Scientist: This site mixes exposed hydrophobic side chains with amides and charged groups, so a binder has to cover the greasy parts without stranding the polar ones. The target is a RelE/ParE family toxin of a type II toxin-antitoxin system from Weeksellaceae.

The target sequence is MVEKIIWTTQAKNELFDILDYWKNRNKSTIYSQKLFQLIQNQINLIILFPEIGRKTNFEDVRVKIIKEYLLFYEVKDSNLYILTIKSSKQNPNKFRIK

The starting binder, a 91-residue minibinder, is NNVDLKGASLPMKLLYEAFAMALKDEEPEDVLRVIAHMLKYGIKTKNPADKKVVKQSVKLYKKFKKKFGKKMDKKGIKVVKKLIKEFKASQ

Computed backbone of the complex, before any changes:
Amino acid sequence: MVEKIIWTTQAKNELFDILDYWKNRNKSTIYSQKLFQLIQNQINLIILFPEIGRKTNFEDVRVKIIKEYLLFYEVKDSNLYILTIKSSKQNPNKFRIK
Amino acid sequence: NNVDLKGASLPMKLLYEAFAMALKDEEPEDVLRVIAHMLKYGIKTKNPADKKVVKQSVKLYKKFKKKFGKKMDKKGIKVVKKLIKEFKASQ
Repeated sequence: MVEKIIWTTQAKNELFDILDYWKNRNKSTIYSQKLFQLIQNQINLIILFPEIGRKTNFEDVRVKIIKEYLLFYEVKDSNLYILTIKSSKQNPNKFRIK
Repeated sequence: NNVDLKGASLPMKLLYEAFAMALKDEEPEDVLRVIAHMLKYGIKTKNPADKKVVKQSVKLYKKFKKKFGKKMDKKGIKVVKKLIKEFKASQ
């Protein structure tokens, strides 16, 4: 059972940037708040069903699609690690660009 | 289709949210993965509202399969077919 949710610094920053992008684009927080609630709901789903996400080429890393975003996660030692959040509309090869 | 979530458990409501999103986005792998989880949960649940959500979701899945079946993984389709039989037998 998942006991703790751990966000990487990268994932926290990416979430903030995503929410800020929609706030600025729409000149309103309405969609940003809905998107944040959806992301939270999908994280809660992963807690209940850790294998709900697609497997990736990286061992133990799974991906959950949330609208146009890809949430990469790993469950290890009863911890859910939120590793990174990427746009699904970007070139997949940029996922690993430093 | 109007799926009624009234009285459904939190796990089933979260599963349905993921299922509805996968249907809307036309993502066959996600549709198969989520409906399979819904069916497995539906077999074990004692909550009648959860069983109703699963029944309604199976109807939506069959419509999706009819339209997008050529794009769907055949092993996944067979797994879901077996789970549908198990769900019906558990009613």

How do they fit together?

Colleague: The binder's first helix lies against the target's helical stretch from L38 to L48 and reaches F49. Its second helix covers the target loop from F49 to R54, and the turn between them sits near target R54 and K67. All structures and changes in binding here are predictions, not measurements. Each candidate is compared with the template, meaning the best design so far.

Scientist: Does E27Y, in the binder's connecting loop, give better affinity than the starting design has?

Colleague: Yes, predicted affinity is better, and this becomes the template. E27 forms a salt bridge with target R54, whereas Y27 rests against target I65. Binder D30 also loses its bridge to R54, so covering a hydrophobic side chain with a ring seems worth more here than those charge pairs.

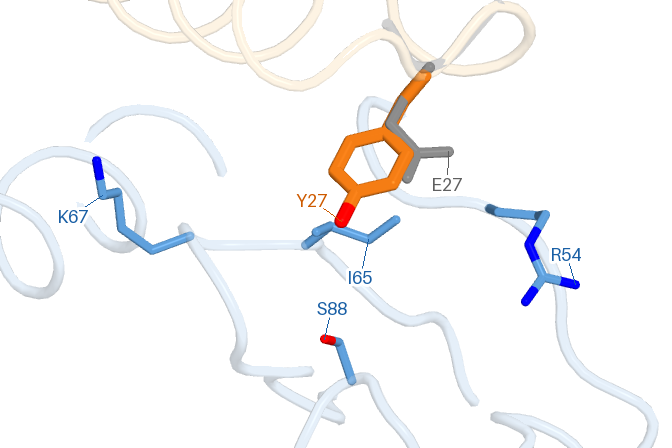
E27Y near target R54, I65 and K67, with the old side chain gray, the new one orange and target residues blue. These views use one predicted model apiece and draw its polar contacts as dashes; the text follows the consensus of the predictions, so the two can differ.

Scientist: Could H37F, in the second helix, weaken the interaction?

Colleague: Unlikely; predicted binding stays similar, so the template stands. Phenylalanine keeps histidine's contacts with target F49 and I52 and adds E51. Binder R33 gains hydrogen bonds to the target backbone, but it and binder V34 lose touch with I52, so gains and losses may cancel.

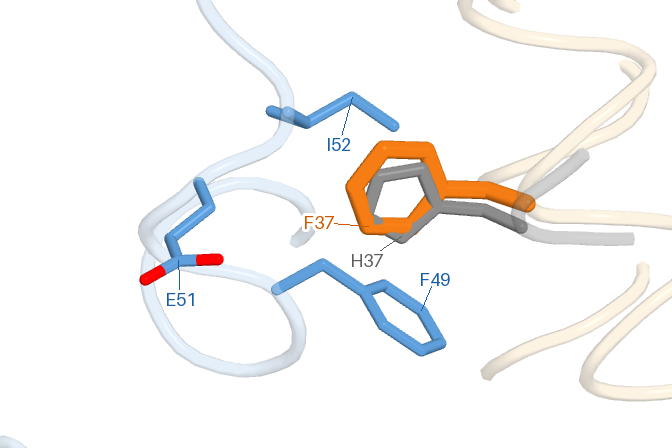
H37F beside target F49, E51 and I52.

Scientist: Is binding enhanced by L14I, in the first helix?

Colleague: No, it is predicted to be diminished. L14 lies against target N41, N44 and L45, while isoleucine trades N41 for L48. Despite new contacts elsewhere, binder E17 loses its hold on target L38 and N41. Branching closer to the backbone may change how this helix sits.

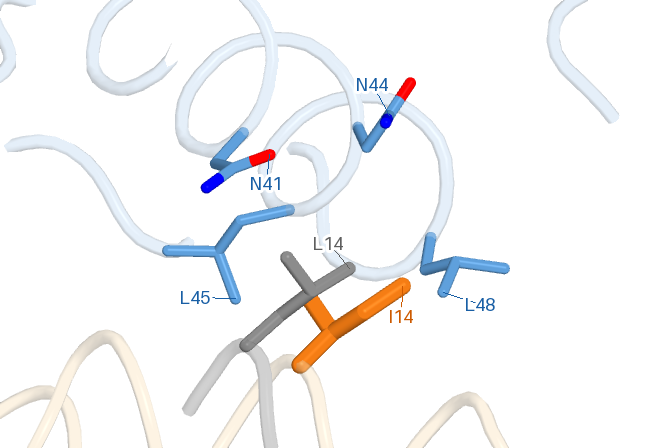
L14I among target N41, N44, L45 and L48.

Scientist: What would you expect from E17L together with Y27R?

Colleague: Much weaker binding, probably. Binder E17, in the first helix, hydrogen-bonds to target N41 and Q42, which leucine cannot do; it keeps only the contact with L38. R27 still reaches target I65, but binder M21 comes away from target I66 and K67. Either edit could contribute.

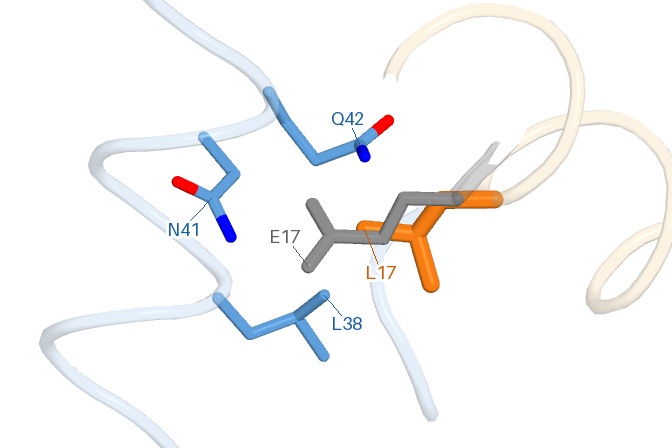
E17L with target L38, N41 and Q42.

Scientist: Does H37F paired with F68N give better affinity than the template has?

Colleague: Yes, predicted affinity improves, and both edits enter the template. F37 again meets target F49, E51 and I52, and binder D25 gains a salt bridge with target K67. Since H37F alone is neutral, F68N seems to matter, by itself or in combination. The contacts don't show why: binder position 68, in the third helix, has no lasting contact with the target as either residue.

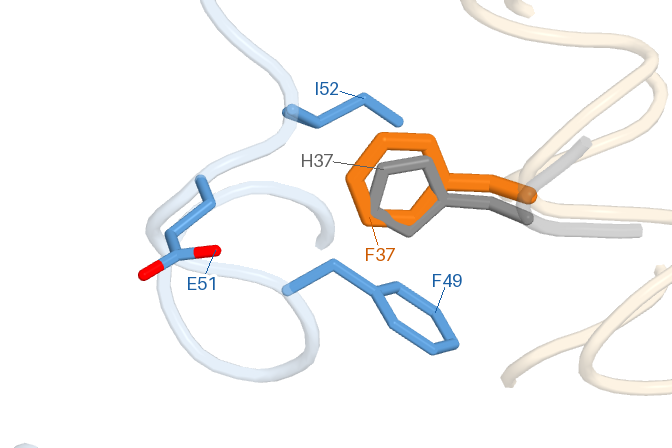
H37F against target F49, E51 and I52.

Scientist: Could L14Q weaken the interaction?

Colleague: Yes, it likely does. Glutamine gives up leucine's contacts with target N41, N44 and L45 and touches only L48. As with isoleucine, binder E17 slips off target L38 and N41, which suggests that leucine's shape helps position its neighbour.

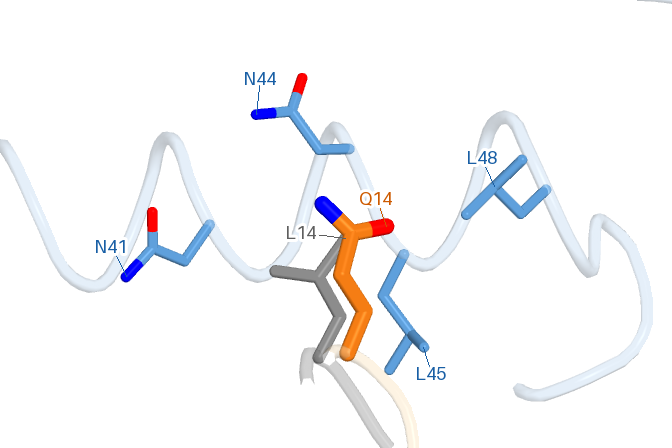
L14Q near target N41, N44, L45 and L48.

Scientist: Is binding enhanced by L15Q, the next position along?

Colleague: No, the prediction is greatly diminished binding. L15 nestles against target L45 and F49, where an amide would be costly to strip of water. That is an inference from the old contacts, because the candidate cannot be placed reliably on the target.

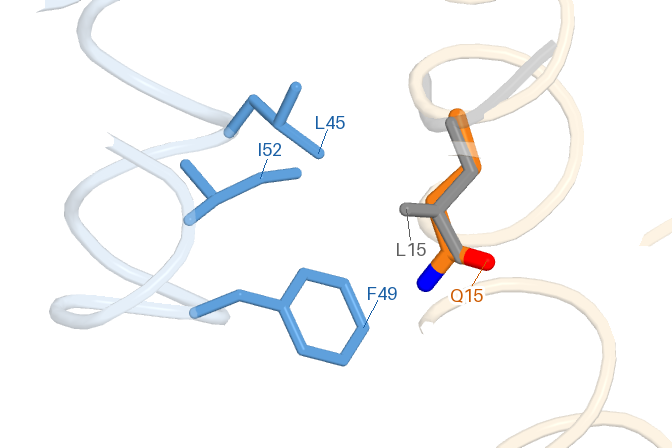
L15Q, laid onto the earlier design's pose, with target L45, F49 and I52.

Scientist: What would you expect from D30E, in the second helix?

Colleague: Stronger binding, probably, so it joins the template. By now D30 forms a salt bridge with target K64 and leans on I65, and E30 does the same. The contacts alone don't explain the gain, though glutamate's longer reach and greater comfort in a helix might.

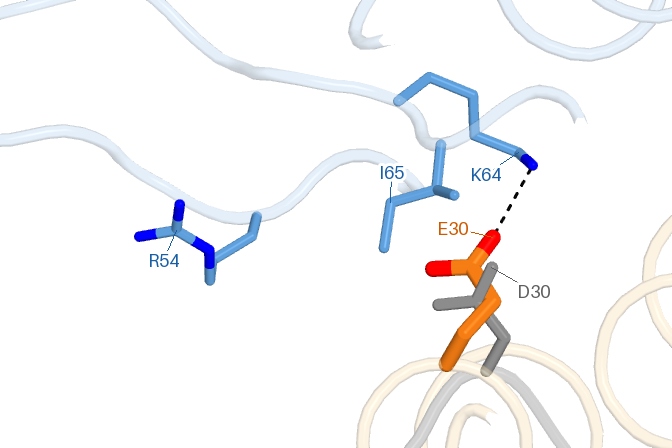
D30E beside target R54, K64 and I65.

Scientist: Does R33E, a helical turn further on, give better affinity than the template has?

Colleague: No, predicted affinity is far poorer. R33 stretches along target I52, G53 and R54, and with glutamate the binding arrangement becomes uncertain. An acid might look attractive near R54, but arginine's long chain probably supplies packing that it cannot replace.

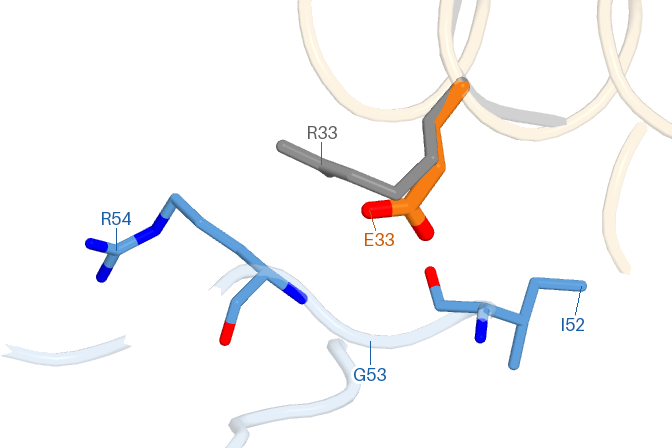
R33E, laid onto the earlier design's pose, with target I52, G53 and R54.

Scientist: Could L15R with E29S weaken the interaction?

Colleague: Yes, it likely weakens it severely, and no dependable complex emerges. Binder E29, in the second helix, only grazes target R54, whereas L15 covers target L45 and F49. A charge on that hydrophobic patch is the natural suspect given L15Q, but the edits aren't separated.

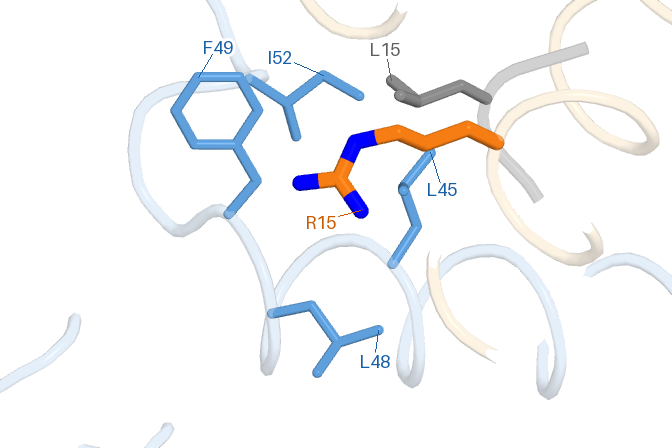
L15R near target L45, L48, F49 and I52.

Scientist: Is binding enhanced by E30A with R33L?

Colleague: No, it is predicted to be sharply diminished. Alanine cannot keep E30's salt bridge with target K64, and leucine lacks R33's reach along target I52 to R54. The candidate's placement is unreliable, so neither loss can be singled out.

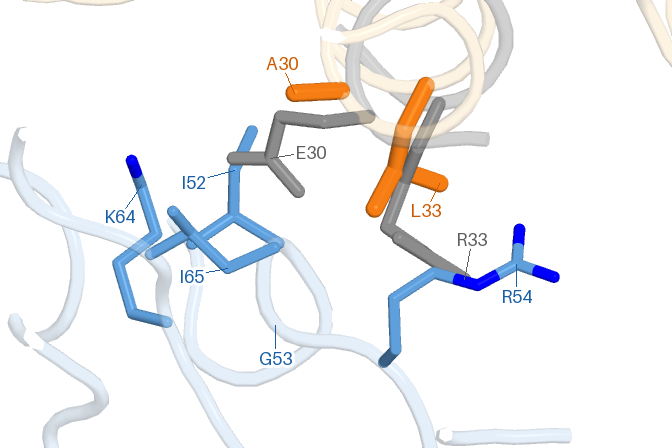
R33L and E30A with target I52, G53, R54, K64 and I65.

Scientist: What would you expect from D25R, at the end of the first helix?

Colleague: Expect roughly unchanged binding, so the template stays. D25 pairs with target K67. Arginine pairs with target E68 instead and hydrogen-bonds to the K67 backbone, but also brings positive charge close to that lysine. With opposite charges side by side on the target, either sign can apparently find a partner.

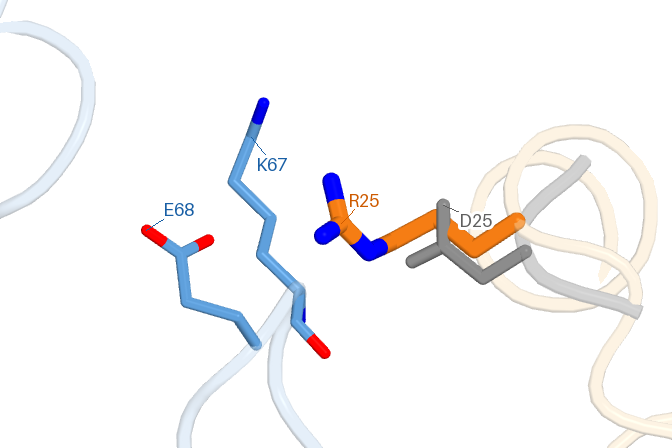
D25R beside target K67 and E68.

Scientist: Does A18D with F37Q give better affinity than the template has?

Colleague: No, far poorer affinity is predicted. A18, in the first helix, only brushes the target, while aspartate gains a hydrogen bond to target Q42 and a salt bridge with K64. But it also puts charge against target L45, Q37 keeps only F49 of the ring's partners, and binder E17 loses target L38 and N41. The new polar bonds seem unable to repay the combined disruption.

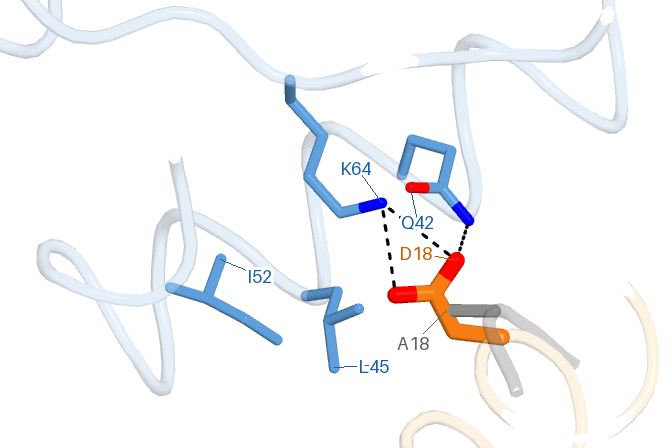
A18D among target Q42, L45, I52 and K64.

Scientist: Could E17L on its own weaken the interaction?

Colleague: Yes, it likely weakens it. Leucine retains glutamate's packing against target L38 and N41 but loses the hydrogen bonds to N41 and Q42. Those amides appear to need a polar partner. The earlier pairing with Y27R has a larger predicted loss, though on a different template.

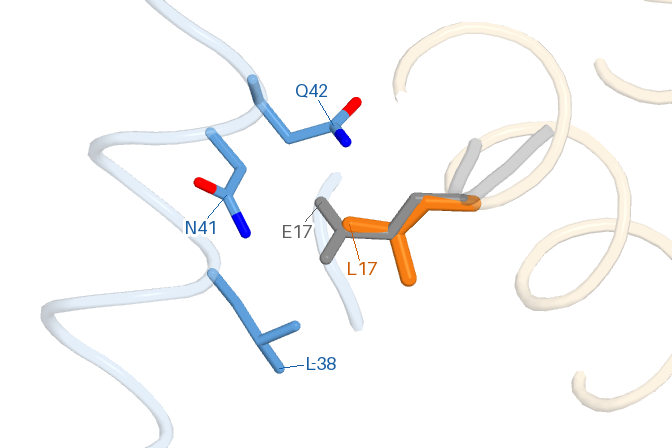
E17L against target L38, N41 and Q42.

Scientist: Is binding enhanced by Y27W with E29Y?

Colleague: No, predicted binding is diminished. In this template Y27 both covers target I65 and hydrogen-bonds to the backbone of K67. Tryptophan keeps I65 and reaches S88 but loses that bond, while Y29 lies against target R54 more fully than glutamate does. The added bulk may not compensate, though either edit could be responsible.

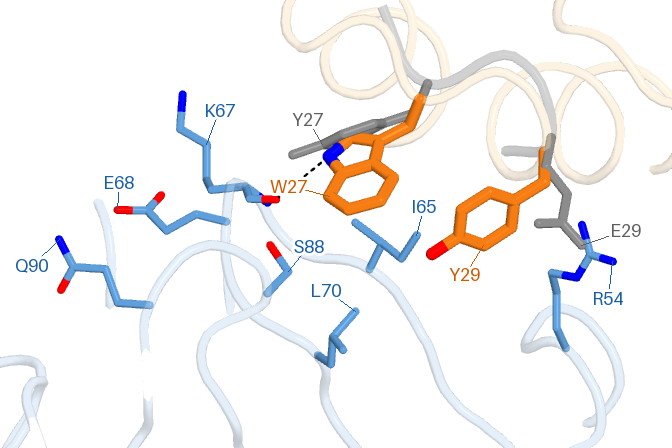
Y27W and E29Y near target R54, I65, K67 and S88.

Scientist: What would you expect from L15F with Y27H?

Colleague: Weaker binding, likely. F15 keeps leucine's contacts with target L45 and F49 and adds I52, and H27 preserves both the I65 contact and the bond to the K67 backbone. The contacts offer no clear explanation. Phenylalanine may crowd its site, or histidine may cover less than tyrosine.

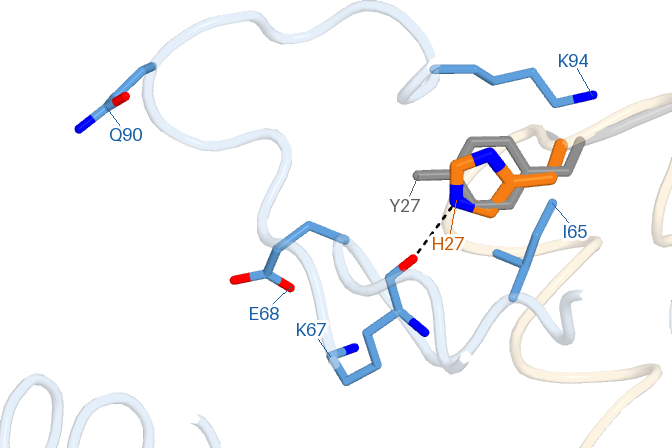
Y27H near target I65, K67 and E68.

Scientist: Does L14H with Y27D give better affinity than the template has?

Colleague: No, predicted affinity is far poorer. H14 leaves target N41, N44 and L45 for L48, while D27 hardly reaches I65 and loses the backbone bond. Binder E17 also loses target L38 and Q42, and binder M21 loses I66. Both regions loosen, so the blame can't be assigned to one edit.

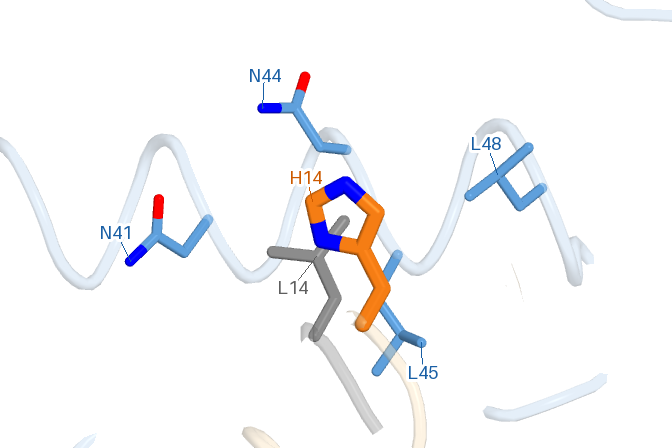
L14H with target N41, N44, L45 and L48.

Scientist: Which design comes out best overall?

Colleague: The template carrying E27Y, D30E, H37F and F68N. It is predicted to bind far better than the starting design, and its interface is modelled with confidence.

Its sequence is NNVDLKGASLPMKLLYEAFAMALKDEYPEEVLRVIAFMLKYGIKTKNPADKKVVKQSVKLYKKFKKKNGKKMDKKGIKVVKKLIKEFKASQ

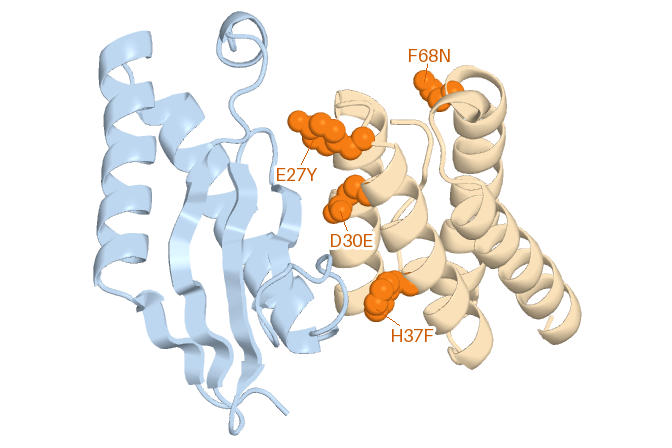
The whole final complex, with the target pale blue, the binder pale orange and side chains that differ from the start as orange spheres.

Scientist: So what does this target want from a binder?

Colleague: The predictions favor hydrophobic cover over target L45, L48, F49 and I52, supplied by binder P11, L14, L15, F37 and Y41. Leucine is preferred at 14 and 15, and either ring tried can serve at 37, with phenylalanine's gain appearing only alongside the distant F68N. Binder M21 spans target L38, Q42, I66 and K67.

Around that core, they favor glutamate at 17 for the target's N41 and Q42 amides, tyrosine at 27 for I65 and the K67 backbone, glutamate at 30 for K64, and arginine at 33 along the I52 to R54 loop. Position 25 tolerates either charge.

They argue against polar side chains at 14 or 15, even a change of branching at 14, leucine at 17 and an acid at 33. They also caution against counting on extra bulk or new salt bridges when existing packing and hydrogen bonds are the price.